Nanobody variants against a myelin-oligodendrocyte glycoprotein-like protein from Clupeidae

Target sequence: MAAAVMDKDFKLVTPDHLVWASLGEDVTLPCHLSPETSAVAMEIRWFNGTDCIYLYKNGHVTEGRDYEGRVSVNTQELQRGDVSLRLRKRREEDGGVQTCQVISGEHKEEGRVGVPRKSPVPLL

Starting nanobody (VHH): DVQLQASGGGSVQAGGSLRLSCVASQNISDFMFMGWYRQVPGSQRERVALIKSSSTTYAGSVEGRFTISRDNAKNSIYLQMNNLKPEDSAVYYCRAFSDDDYWGQGTQVTVSS

This is the structural model for those sequences.
Amino acid sequence: MAAAVMDKDFKLVTPDHLVWASLGEDVTLPCHLSPETSAVAMEIRWFNGTDCIYLYKNGHVTEGRDYEGRVSVNTQELQRGDVSLRLRKRREEDGGVQTCQVISGEHKEEGRVGVPRKSPVPLL
Amino acid sequence: DVQLQASGGGSVQAGGSLRLSCVASQNISDFMFMGWYRQVPGSQRERVALIKSSSTTYAGSVEGRFTISRDNAKNSIYLQMNNLKPEDSAVYYCRAFSDDDYWGQGTQVTVSS
């Protein structure tokens, strides 16, 4: 059934809630494949807006220019389809809409994670 | 800055209907999502309905009775609430997210038995 392989065999799961972290702290941007599927042989891209900040392809990692040393994916978790991005020492410009893309052959899936740009203001 | 103005609340008897409206001060196609939340005194706000570019999500307690929709030309989203129950009584809030998280002022919904 070659045509069935070209349909979505997985979807990306991201939170329905915003992801919070104070400026200067580390944050995890959750994204995983459902059903659980190994992403080791897949291409994984993360974007802040239109800027690619992380690329995993053919077992090699390329970090975005302003993200060197600040972004990573746990490669042990790729076997279980966890492609979550660890973002270290977050800055204000790291906020907004973050996009997770996973590509397997001709199949491409996207998920979005919302990160508030500013630290939460103490309220009350 | 983004302004969200919610309206359409009121009092109805159980089984009745209401339609909430939320007007944004900017083009709503710019938001990653918009949605309706509600809060009963003494509780946290809970999600009622969420609308993204091509999908909608509902709380289980309102599925089949409530419908979220949007009209880009009017920069608005709506919540059609049918077959209302007393437990739907709450303050309803409109929410939108893009570069930051925005909330409207609430509109009170009261459902009498």

The nanobody initially covers a patch of target strands and loops. In CDR1, M32 lies against target V97, R112, V113 and G114, and in CDR2, K52 forms a salt bridge with target D16. Binder F33, F97 and D101 gather around target L18, with F97 also reaching target G96, G114 and V115. Numbering is sequential along each chain. All structures and binding outcomes described here are computed rather than measured.

1. F33Y+F97L+D100L is predicted to bind worse than the starting design, which remains the incumbent. The variant alters both phenylalanines on target L18 and an aspartate that grazes target P116, and it cannot be placed reliably on the target. Disturbed aromatic packing is plausible, but no mutation is isolated.

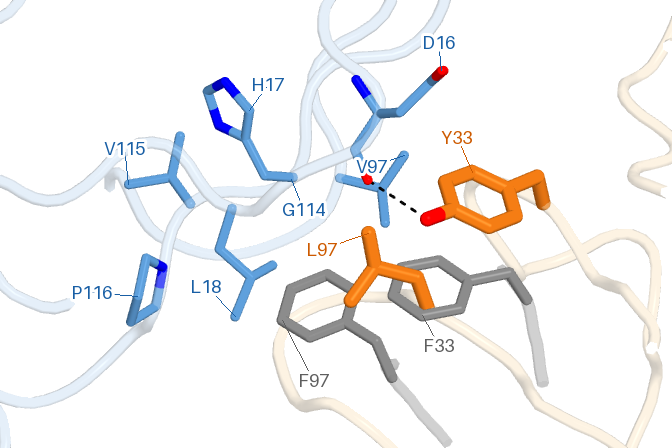
F97L and F33Y near target L18, G114 and V115, with old side chains in gray, new ones in orange and target residues in blue. Here and below, any dashes link polar atoms that lie close in one sampled model; the discussion ignores those that don't recur across predictions.

2. D99E greatly improves predicted binding and becomes the incumbent. The aspartate only brushes target G96 and R117, whereas glutamate forms a salt bridge with R117, probably because its extra methylene brings the charge within reach. The binder's framework also engages, Y37 with target L123 and Q44 with target P122 and L123.

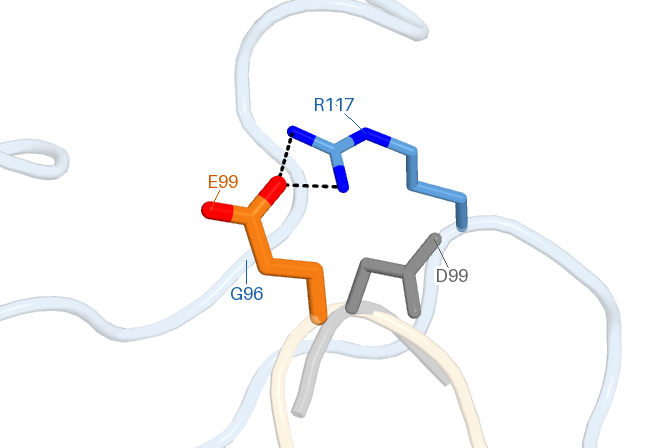
D99E beside target G96 and R117.

3. F33Y is a poorer predicted binder and is dropped. Either ring rests on target L18, but binder K52 exchanges its salt bridge to target D16 for hydrogen bonds to target T14 and the backbones of P15 and R112. The added hydroxyl may perturb its surroundings, though the contacts do not clearly explain the decline.

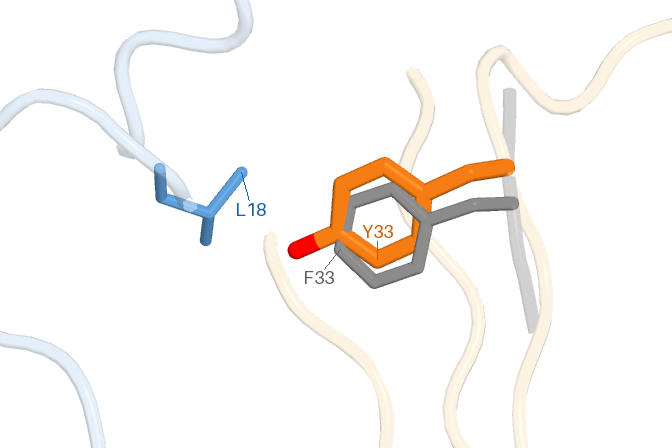
F33Y beside target L18.

4. M32L leaves predicted binding essentially unchanged, and the incumbent stands. Leucine keeps the packing against target V97 and R112 but gives up V113 and G114, suggesting that methionine's longer reach adds little here.

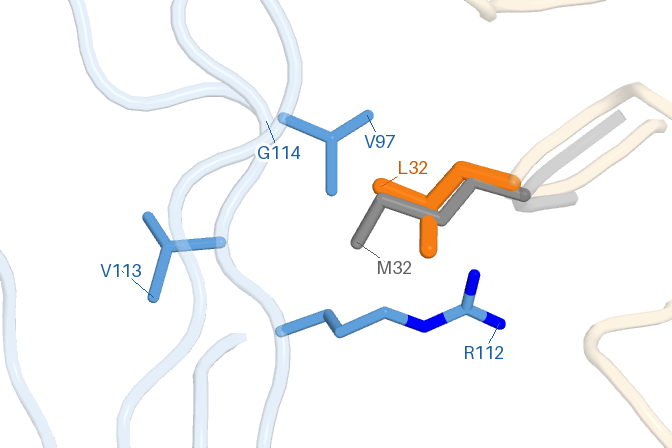
M32L with target V97, R112, V113 and G114.

5. With F33T+L50G+D101E, the modelled interface deteriorates sharply, and the variant is set aside. In the incumbent, F33 and D101 contact target L18, and L50 contacts target D16; the variant has no dependable binding geometry. Removing both a ring and a leucine side chain may leave gaps, although the individual effects are unresolved.

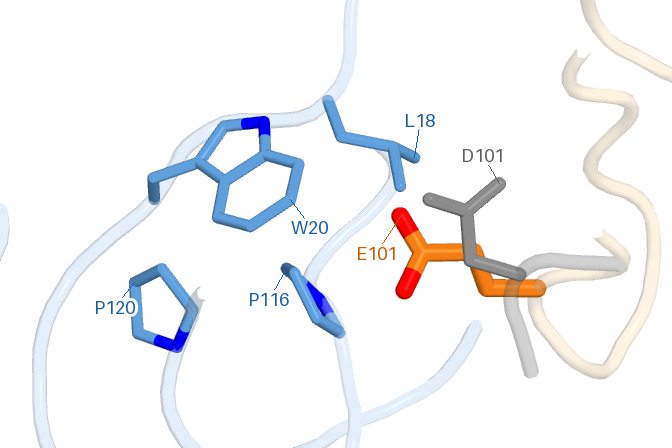
D101E with target L18, W20, P116 and P120.

6. F33I+F97N+E99I is predicted to bind far worse and is discarded. It removes the rings on target L18, puts a polar amide into a largely nonpolar contact and eliminates the charge paired with target R117. Any of these could explain why its position on the target becomes uncertain.

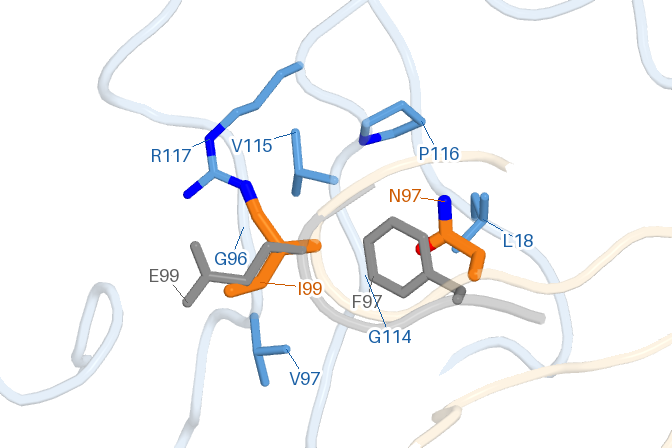
F97N and E99I near target L18, V115, P116 and R117.

7. T57R+R95Y+S98F strongly reduces predicted binding, so the incumbent stays. Binder R95 originally lies against target L18, while T57 and S98 skim target D16 and V97, respectively. No reliable complex emerges, perhaps because bulky replacements crowd these margins or because the arginine at 95 is lost.

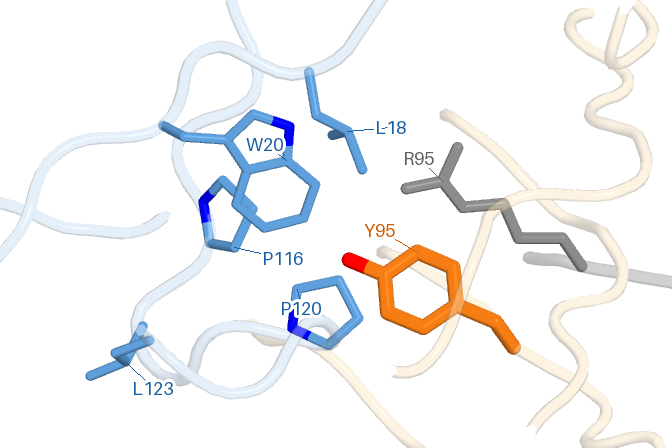
R95Y with target L18, W20, P116, P120 and L123.

8. D101E is a better predicted binder and is carried forward with D99E. Where aspartate contacts target L18, the longer glutamate lies against target P120 and hydrogen-bonds to the V121 backbone. Neighbouring binder D100 gains hydrogen bonds to the backbones of target R117 and K118, so CDR3 appears better anchored along this loop. The loss in variant 5 therefore probably involves F33T, L50G or both.

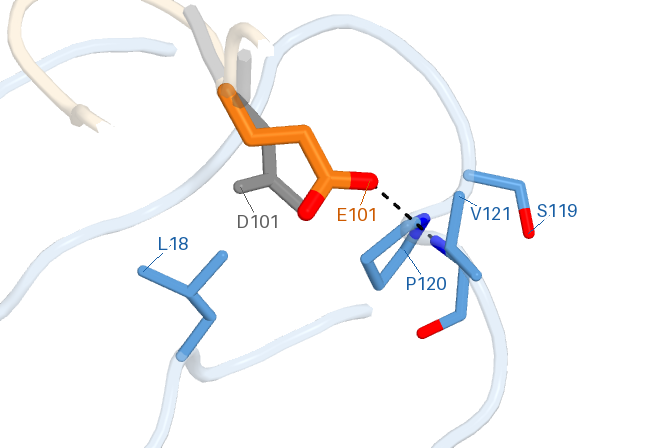
D101E with target L18, S119, P120 and V121.

9. D100N is predicted to bind much worse and is not kept. The aspartate rests against target R117 and bonds to the R117 and K118 backbones, but with asparagine the nanobody has no well-defined placement. Because the side chains are similar in size, the charge or hydrogen-bond-accepting ability of the carboxylate probably matters.

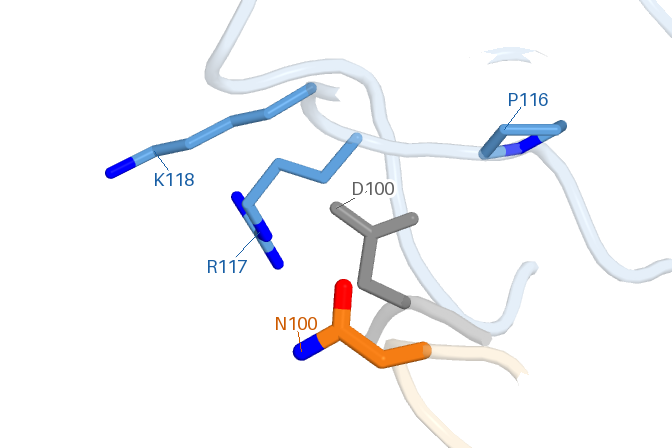
D100N beside target P116, R117 and K118.

10. With M32L+L50F+S53G, the modelled interface improves, giving a new incumbent. L32 retains target V97 and R112 while releasing V113 and G114, F50 replaces leucine against target D16, and position 53 makes no persistent contact before or after. Elsewhere, binder K52 bonds to the target R112 backbone, the E99 backbone bonds to target R117, and D100 meets target P116. Since M32L alone was neutral earlier, the broader ring or the flexible glycine may help, but neither is isolated.

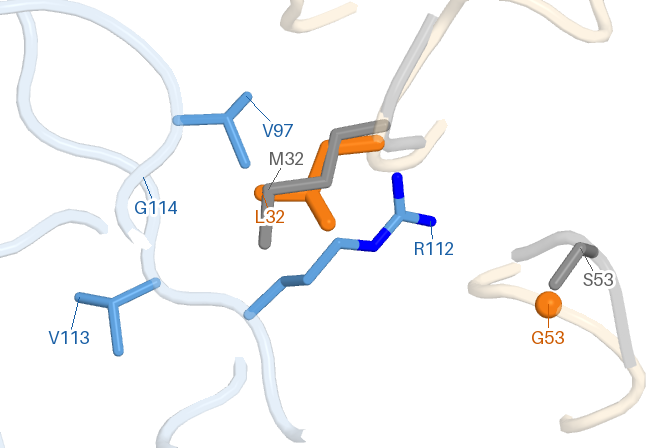
M32L and S53G, shown with target V97, R112, V113 and G114.

11. L32I+F50Y+D100Y reduces predicted binding and is not adopted. I32 adds target V113, but Y50 only grazes target D16, and Y100 keeps target P116 while losing R117. The nanobody shifts, gaining hydrogen bonds from its F31, K52 and R95 to target R112, T14 and D16, respectively, while its F33, Y37 and Q44 part from target L18, L123 and P122. The new bonds apparently do not offset these losses.

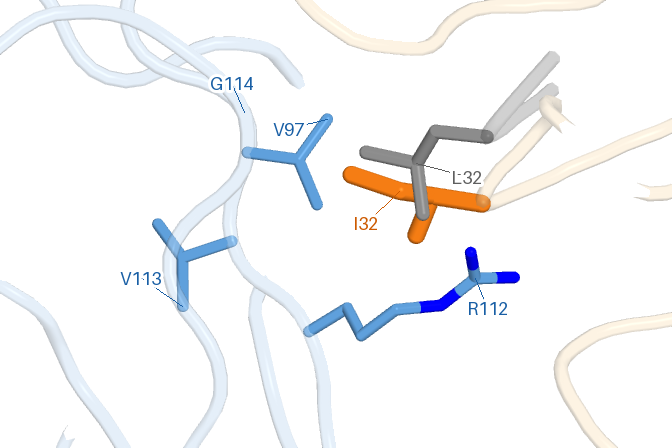
L32I with target V97, R112, V113 and G114.

12. D100H is a far poorer predicted binder, leaving the incumbent in place. Histidine still touches target R117 but loses the hydrogen bond to its backbone and the contact with P116, and binder F97 separates from target V97. This again suggests that the target loop suits a compact carboxylate.

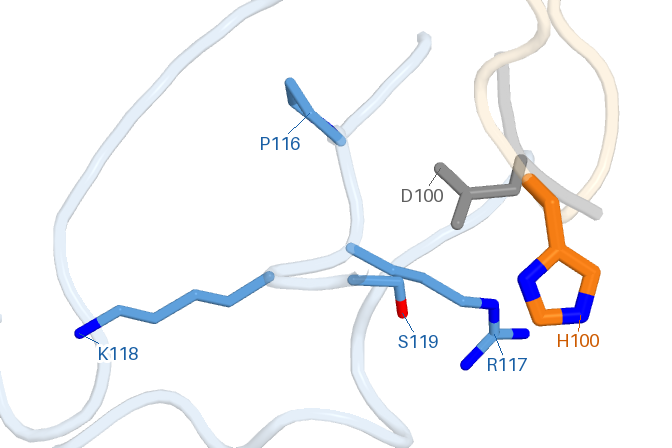
D100H beside target P116, R117, K118 and S119.

13. For S98E, predicted binding is greatly reduced, and serine is retained. The serine lightly touches target G96 and V97, while the glutamate variant yields no trustworthy arrangement. A longer, charged side chain might disturb an already acidic CDR3, but the sparse contacts leave the cause open.

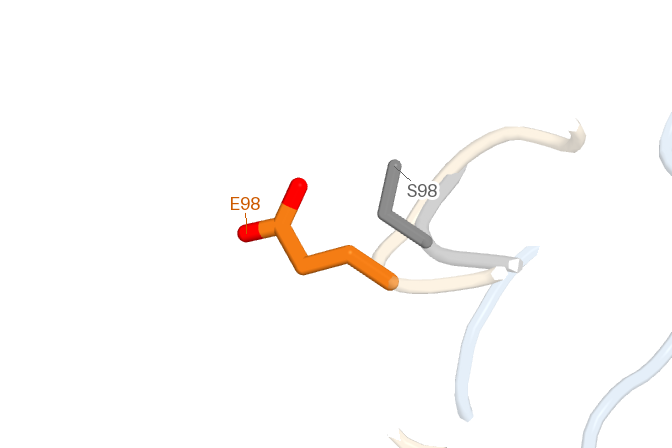
S98E, with no target residue near enough to be drawn.

14. F33L+F97Y+E99D makes the modelled interface deteriorate severely and is rejected. It removes a ring from target L18, adds a hydroxyl to the extensively packed binder F97 and shortens the residue whose backbone bonds to target R117. The resulting geometry is uncertain. Reversing the favorable D99E may contribute, but its share is unknown.

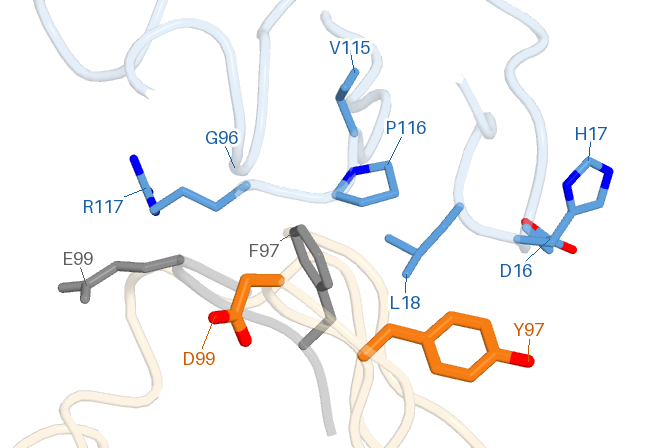
F97Y and E99D near target L18, G96, V115, P116 and R117.

15. F97L is predicted to bind far worse, so phenylalanine stays. Its ring spans target L18, G96, V97, G114, V115 and P116, whereas the leucine variant finds no convincing fit. Hydrophobicity alone seems insufficient, and a broad, flat ring probably suits the surface left open by the target's glycines.

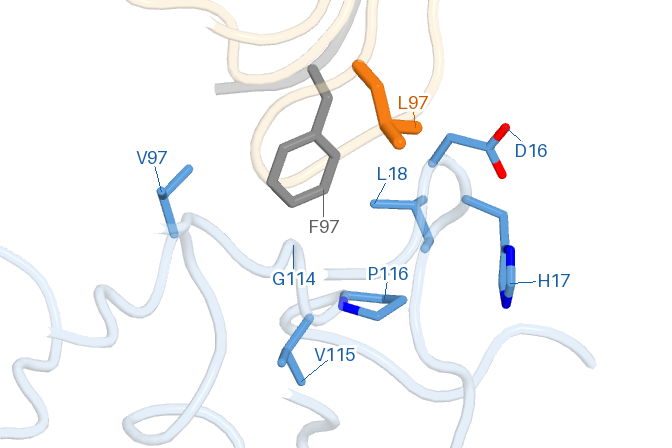
F97L near target L18, V97, G114, V115 and P116.

16. K52Q is a much poorer predicted binder and is not retained. Lysine hydrogen-bonds to the backbones of target P15 and R112; with glutamine, the complex cannot be modelled with confidence. The shorter, neutral amide is presumably less able to bridge these carbonyls.

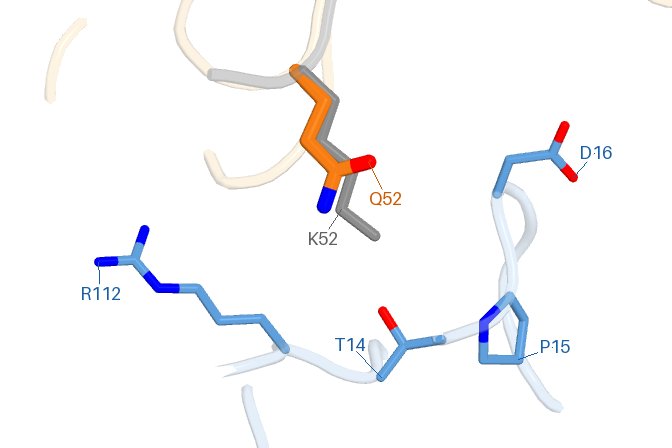
K52Q with target T14, P15, D16 and R112.

The best design overall carries M32L+L50F+S53G+D99E+D101E. Its interface is modelled with confidence, and it is predicted to bind far better than the start.

Final nanobody: DVQLQASGGGSVQAGGSLRLSCVASQNISDFLFMGWYRQVPGSQRERVAFIKGSSTTYAGSVEGRFTISRDNAKNSIYLQMNNLKPEDSAVYYCRAFSEDEYWGQGTQVTVSS

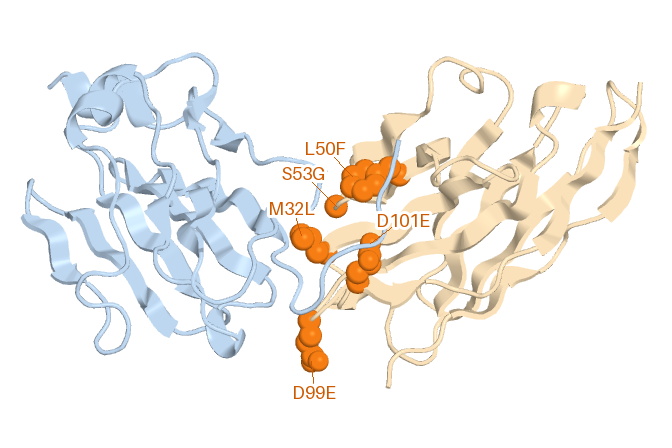
The final complex, with the target in pale blue, the binder in pale orange and side chains that differ from the start as orange spheres.

Against this target, the predictions favor a nonpolar centre around target L18, flanked by polar contacts to exposed backbone. Phenylalanine is preferred at binder positions 33 and 97, and lysine at 52, where it links target P15 and R112. Along target P116 to V121, the favored partner is an acidic CDR3 with particular side-chain lengths: glutamate at 99 and 101, and aspartate at 100. Position 32 accepts methionine or leucine against target V97 and R112, while F50 and G53 are supported only as part of a combination. The binder's framework extends the modelled interface, with Y37, Q44, R45, E46 and W103 along target V121 to L124 and R47 paired with target D16, although these positions remain untested. The predictions argue against tyrosine at 33, glutamine at 52, leucine at 97, glutamate at 98 and loss of the carboxylate at 100, even where the substitution looks conservative.